Substitutions in a nanobody against a biotin/lipoyl-binding carrier protein

The target was the biotin/lipoyl-binding carrier protein of Saccharopolyspora sp. HNM0983.

Target sequence: MAEEIRAEMVANVMSVSVTAGDRVGDGDALVLLESMKMEIPVLSEVSGTVAQVGVQAGDVVQEGDLIATVE

Starting nanobody, numbered sequentially along the chain: QVQLVESGGGSVQAGGSLRLSCAASGSTISTYVMAWFRQAPGKGREGVAVIGRVPVYLDAVKGRFTISQDNAKNTLYLQMNSLKPEDTAMYYCAASSKSRGRNYVIPEGQADYWGQGTQVTVSS

The predicted pose of the binder on its target:
Amino acid sequence: MAEEIRAEMVANVMSVSVTAGDRVGDGDALVLLESMKMEIPVLSEVSGTVAQVGVQAGDVVQEGDLIATVE
Amino acid sequence: QVQLVESGGGSVQAGGSLRLSCAASGSTISTYVMAWFRQAPGKGREGVAVIGRVPVYLDAVKGRFTISQDNAKNTLYLQMNSLKPEDTAMYYCAASSKSRGRNYVIPEGQADYWGQGTQVTVSS
Repeated sequence: MAEEIRAEMVANVMSVSVTAGDRVGDGDALVLLESMKMEIPVLSEVSGTVAQVGVQAGDVVQEGDLIATVE
Repeated sequence: QVQLVESGGGSVQAGGSLRLSCAASGSTISTYVMAWFRQAPGKGREGVAVIGRVPVYLDAVKGRFTISQDNAKNTLYLQMNSLKPEDTAMYYCAASSKSRGRNYVIPEGQADYWGQGTQVTVSS
């Protein structure tokens, strides 16, 4: 079952660390967000393969927006 | 329910260090996302550091402050080094119930429990 990682608040995407097809482990960084004057790493909570990356550096995301899918 | 009590505040000169403690009772802090907030006179309360899965810091304090927790002592800490006058504020310990199994941050309005605060004053 695919794990969907979604934004938990309004944030700017500062960088993206993965692309579709990458293997990731539990705790690996997927993207770096900026919000509330904090840099917030978004981490995978599962080991798997990145199926989709839904954001690019420079994007603004809203609560609920897809960041990435890990299978 | 968790009750939070801060300590360790005080007056220091710029460049100095302080370590804040937040003793918790009534519940185990490991079941919460723990954070430090601060409020300077005439300003809004702002997040300083949050520790859920990994620590996250306000840009202005990154590299100078370290959040940590000791689950055995049920205590949250904030080590503050290289203090600046702009760090002068009332510092609050805050907790929010974990709601997801991923990266947690606490916007100010989502903290469920607060301490009464400890004053930090940094003079030039």

The structures and binding effects described here, however plausible, were computed rather than measured.

Step 1. With V105G in CDR3, the binder was predicted to hold the target more loosely. Valine had rested against target M9, M36 and I40, whereas glycine only grazed the two methionines. A new backbone hydrogen bond from binder N103 to target E8 apparently could not make up for the lost hydrophobic packing. The starting design remained the parent.

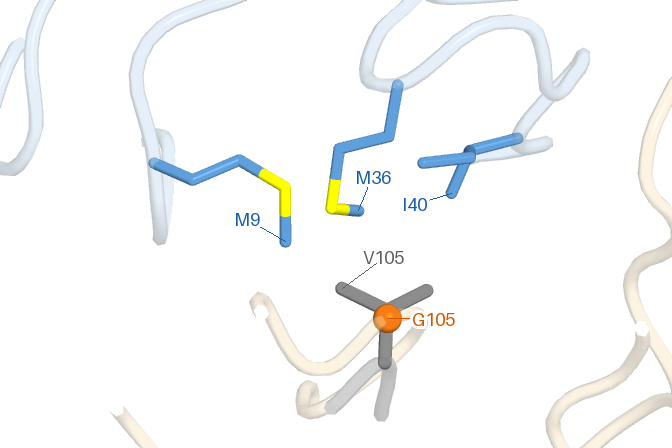
V105G beside target M9, M36 and I40, with the old side chain gray, the new one orange and target residues blue. Throughout, dashed lines are the polar contacts of just the one model drawn; the description keeps to bonds found in a majority of the models.

Step 2. Predicted binding after L58P in CDR2 was far weaker. Leucine had lain against target K37, while proline met target M38 instead. The backbone hydrogen bond between binder D59 and target K37 disappeared, as did packing of binder V56 and V105 against target I40 and M36, respectively. Proline's rigid ring probably distorted this segment, and the substitution was dropped.

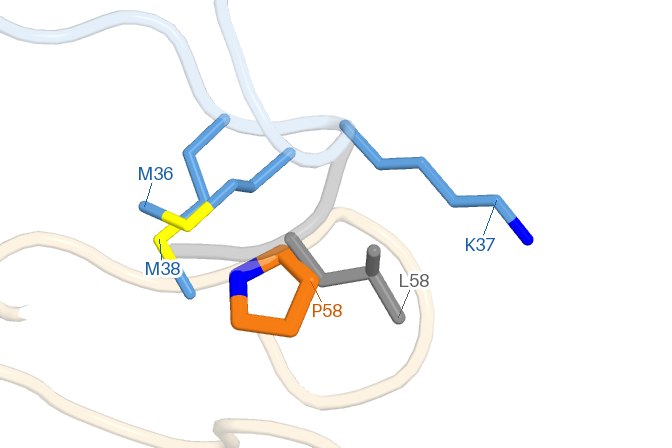
L58P with target M36, K37 and M38.

Step 3. Of the parent and the Y57F variant, neither was the better predicted binder. With or without its hydroxyl, this CDR2 residue only brushed target K37, M38 and E39. The parent was kept.

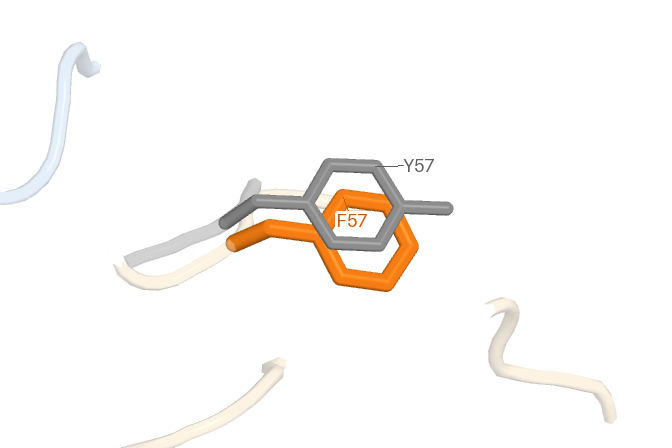
Y57F, with no target residue close enough to draw.

Step 4. Once I106V was introduced, the binder was expected to bind as before. Neither residue at this CDR3 position made lasting contact with the target. Binder Y104 gained a hydrogen bond to target E45 without evident benefit, and the parent stood.

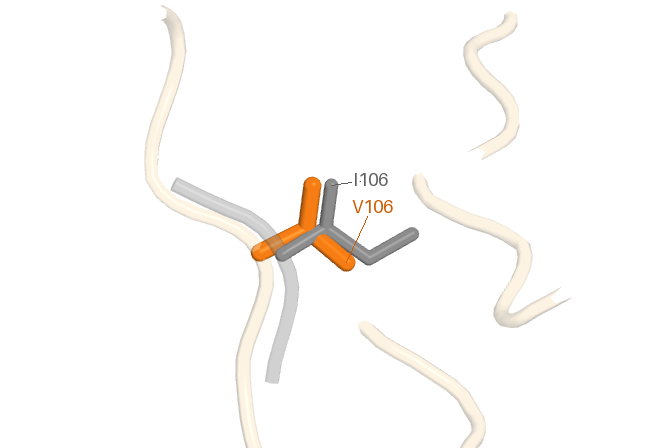
I106V, with no target residue near enough to show.

Step 5. Modelled binding after R53Y+P107L was weaker. In CDR2, R53 had formed a salt bridge with target D26 and a hydrogen bond to the backbone of target S44, while lying against target L43. Tyrosine preserved only the packing. In CDR3, leucine contacted target M36 as proline had. The lost polar bonds were the likelier cause, although the substitutions were not tested separately. Both were discarded.

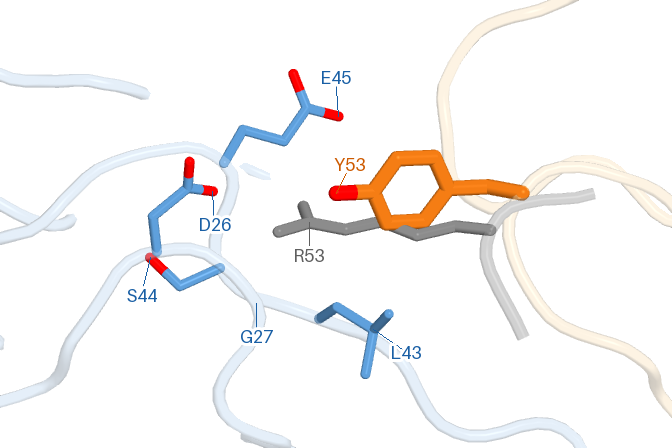
R53Y with target D26, G27, L43, S44 and E45.

Step 6. Between the parent and the N103S variant, the prediction favored neither. This CDR3 asparagine had only skimmed target E8 and E45, and serine formed a hydrogen bond to E8. Such a bond may gain little when it replaces bonds to water. N103 stayed.

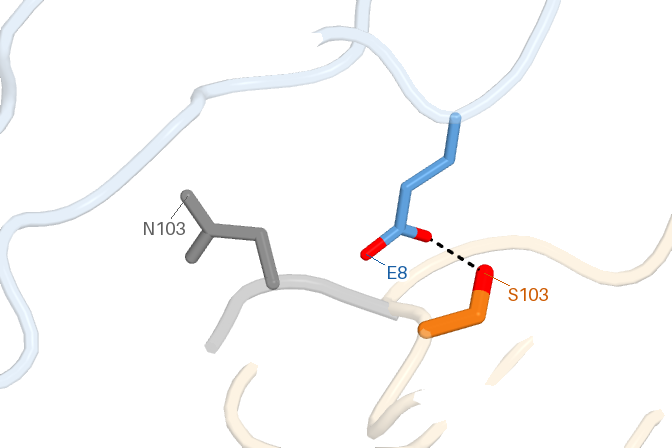
N103S near target E8, with the old binder laid onto the new pose.

Step 7. With R102N+V105W in CDR3, the binder was predicted to bind more loosely. Position 102 traded packing against target E8 for contact with target L43 and a hydrogen bond to its backbone. Tryptophan met target M9, M36 and I40, just as valine had, so its bulk brought no new partners. Either substitution could have been responsible, and neither was kept.

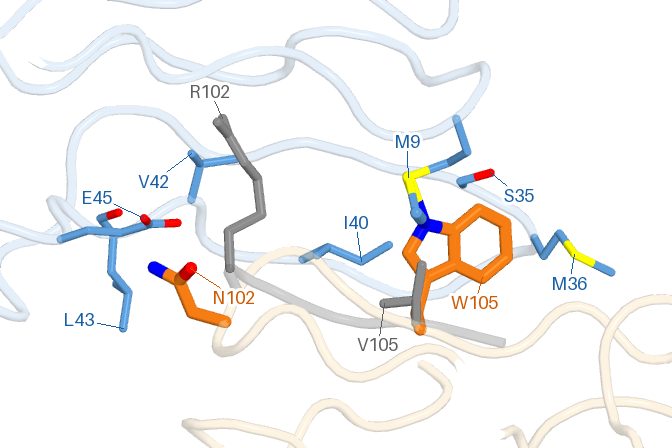
R102N+V105W near target M9, M36, I40 and L43, with the old binder laid onto the new pose.

Step 8. Predicted binding after D59N+R102W was stronger. In CDR2, D59 had placed a negative charge near target E39. Asparagine removed that charge and kept the backbone pairing with target K37, adding packing against K37 and another hydrogen bond to its backbone. Tryptophan retained contact with target E8 and reached hydrophobic target M9, while binder N103 gained a backbone hydrogen bond to E8. Reduced repulsion and broader packing may both have helped, but their shares could not be separated. This variant became the parent.

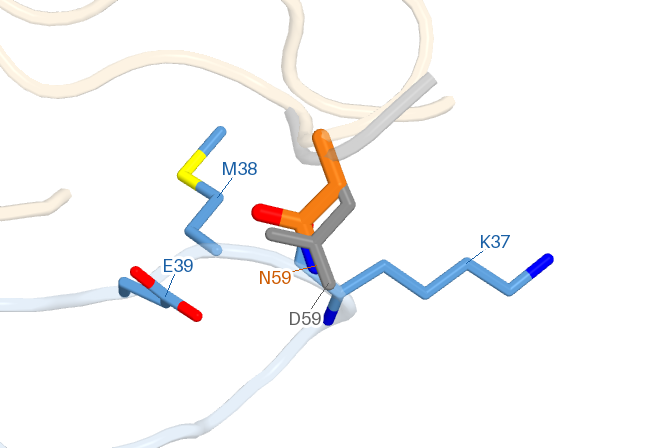
D59N with target K37, M38 and E39.

Step 9. Of the new parent and the R53L+G101L variant, the better predicted binder was by far the parent. Like tyrosine, L53 retained contact with target L43 but lost the bonds to target D26 and S44. In CDR3, glycine had grazed target E8, and leucine added only glancing contact with target L43 and E45. Binder Y104 also lost its packing against target E8 and V42 and its hydrogen bond to the L43 backbone. Losses in both loops probably contributed, and the pair was rejected.

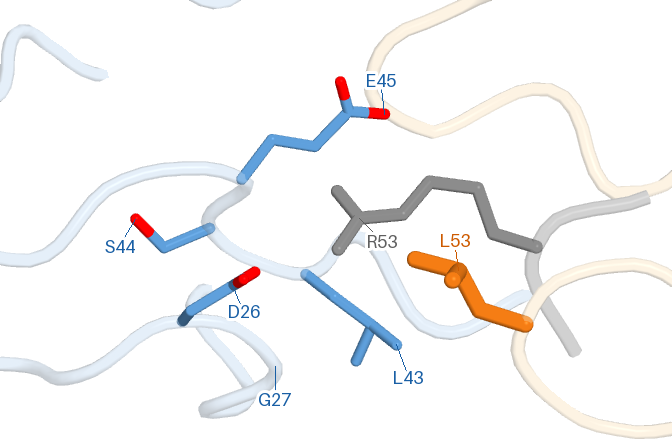
R53L with target D26, G27, L43, S44 and E45.

Step 10. Once N59V was made, the modelled binder held the target more loosely. Valine kept the backbone pairing with target K37 but exchanged the extra hydrogen bond and packing there for contact with target E39. Binder N103 and Y104 lost their contacts with target E8. New hydrogen bonds from binder Y57 and N103 to the backbones of target E39 and P41, respectively, evidently did not compensate. N59 was retained.

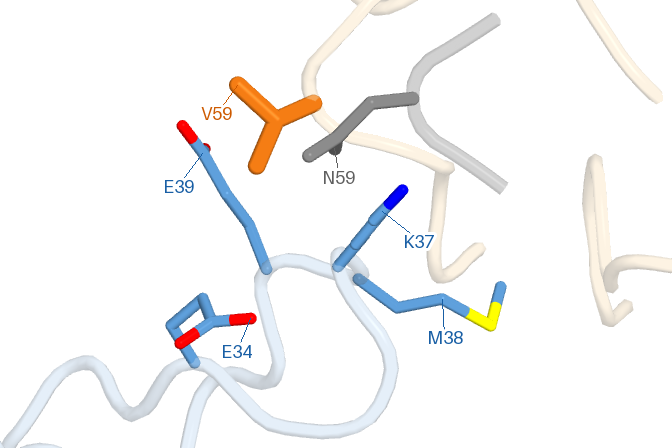
N59V with target E34, K37, M38 and E39.

Step 11. Computed binding after N59M was weaker. Methionine spread across target E34, K37 and E39 and kept the backbone pairing, but lacked asparagine's extra hydrogen bond. Binder Y57 again paired with target E39, and binder N103 met target I40, while N103 and Y104 again let go of target E8. Wider packing seemed a poor exchange for these contacts, and the parent stood.

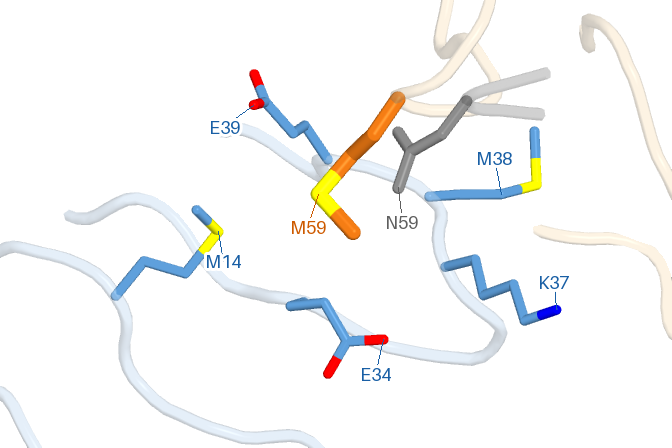
N59M with target M14, E34, K37, M38 and E39.

Step 12. Of the parent and its Y57F variant, the better predicted binder was the variant. Both residues merely brushed target K37, M38 and E39, so the contacts did not explain the gain. The same substitution had made no difference in step 3, suggesting that its effect depended on the surrounding sequence. F57 joined N59 and W102 in the parent.

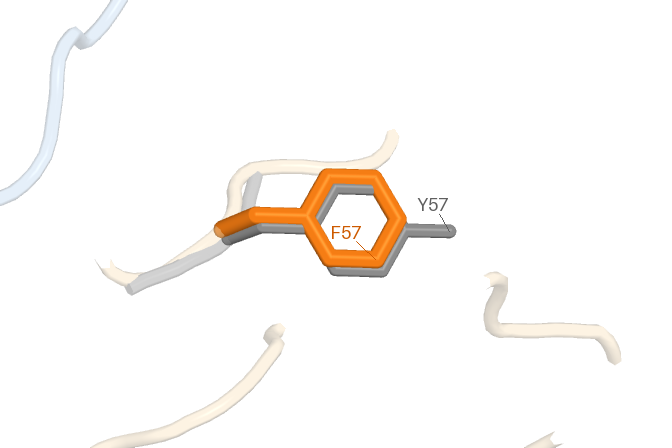
Y57F, with no target residue within drawing distance.

Step 13. With Y104V+V105Y in CDR3, the binder was expected to bind more loosely. Y104 had lain against target I40 and V42 and hydrogen-bonded to the backbone of target L43, whereas V104 made no lasting contact. Y105 kept target M9 but lost target M36 and I40. The pair apparently covered this hydrophobic surface less well and was discarded.

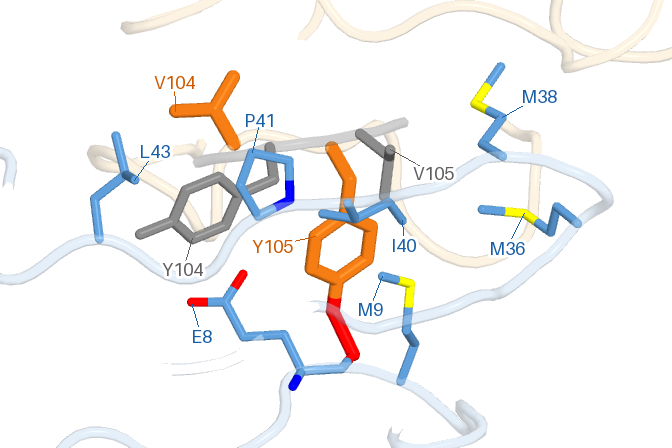
Y104V+V105Y near target M9, M36, I40 and L43.

Step 14. Predicted binding after Y104F was weaker. Removing the hydroxyl cost both the hydrogen bond to target L43 and the packing against target I40 and V42, suggesting that the bond had positioned the ring. Binder R53 also lost its bond to target S44, and binder V105 left target M9. New contacts from binder V54 to target L43 and binder W102 to target R6 and A7 seemed insufficient. Y104 stayed.

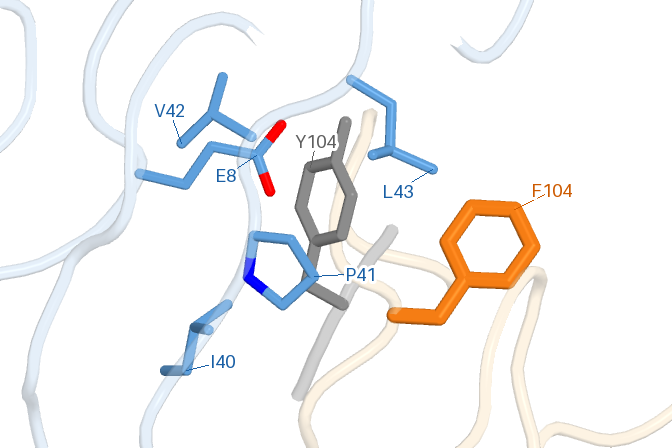
Y104F with target E8, I40, P41, V42 and L43.

Step 15. Between the parent and the N59Q variant, the prediction favored the parent by a wide margin. Glutamine kept the backbone pairing and packing with target K37 and reached target E39, but lost the extra hydrogen bond. Binder V54 gained contact with target L43, and binder F57 paired with the E39 backbone. One more methylene probably misplaced the amide, although the contacts did not explain why the penalty was so large. N59 remained.

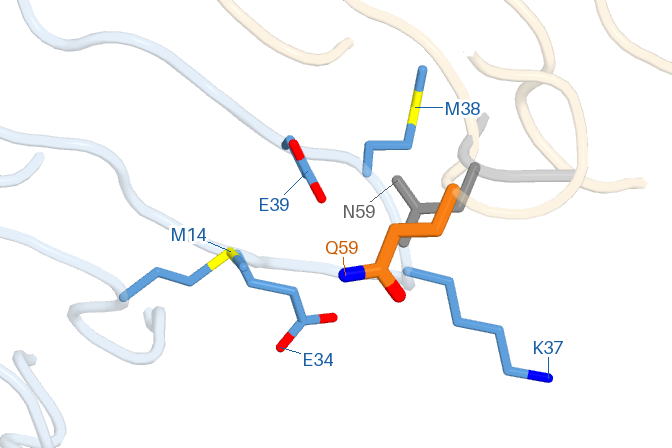
N59Q with target M14, E34, K37, M38 and E39.

Step 16. Once R53K+Y104F was introduced, the binder was predicted to bind far more loosely. Neither new residue held a steady contact. Binder W102 lost target M9 and binder N103 lost target E8, though binder V54 gained target L43. The drop exceeded that of Y104F alone, suggesting that lysine's charge could not replace arginine's longer reach and multiple hydrogen-bond donors. The parent was kept.

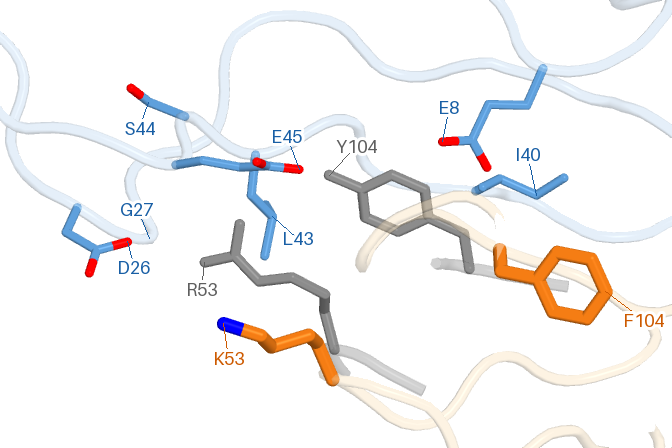
R53K+Y104F near target E8, D26, I40, L43 and S44.

Step 17. Modelled binding after N103G was far weaker. Asparagine had made two hydrogen bonds to target E8, and glycine made no lasting contact. Binder Y104 lost its bond to target L43, although binder W102 gained packing against target I40 and V42. Glycine may have both removed an anchor and loosened the loop, and it was rejected.

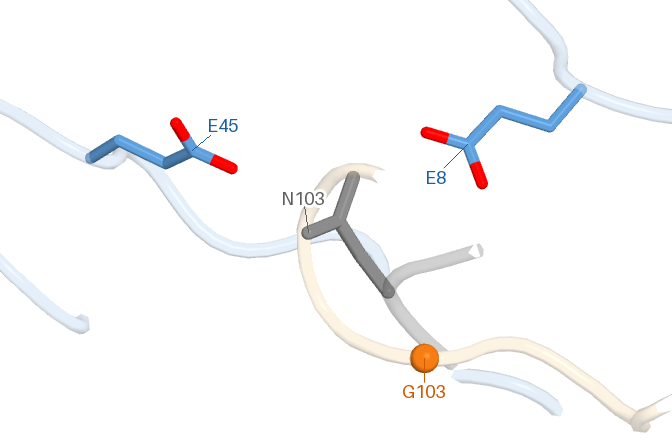
N103G with target E8 and E45.

The best design overall carried Y57F+D59N+R102W. It was predicted to bind better than the starting nanobody, with moderate confidence in the modelled interface.

Final sequence: QVQLVESGGGSVQAGGSLRLSCAASGSTISTYVMAWFRQAPGKGREGVAVIGRVPVFLNAVKGRFTISQDNAKNTLYLQMNSLKPEDTAMYYCAASSKSRGWNYVIPEGQADYWGQGTQVTVSS

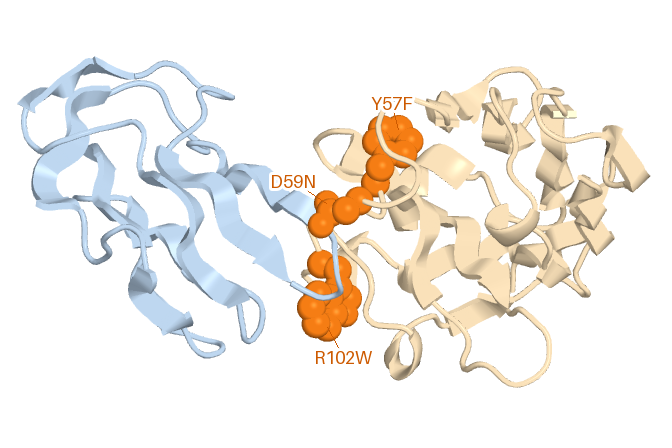
The final complex, with the target pale blue, the binder pale orange and the side chains that differ from the start as orange spheres.

In CDR2, the predictions favored arginine at 53 to engage target D26, L43 and S44, and the short, neutral amide of asparagine at 59 to bond with the backbone of target K37. Binder V56 and L58 supplied nonpolar packing against target M38 and K37, and framework K62 formed a salt bridge with target E39. Phenylalanine at 57 helped only in the later parent, for reasons that remained unclear.

In CDR3, they favored a hydrogen-bonding side chain at 103 for target E8, tyrosine at 104 for target I40, V42 and the L43 backbone, and compact, hydrophobic valine at 105 for target M9, M36 and I40. Tryptophan at 102 covered target E8 and M9, though it was never tested alone. The predictions argued against proline at 58, glycine at 103 or 105, and exchanging R53, N59 or Y104 even for close chemical relatives.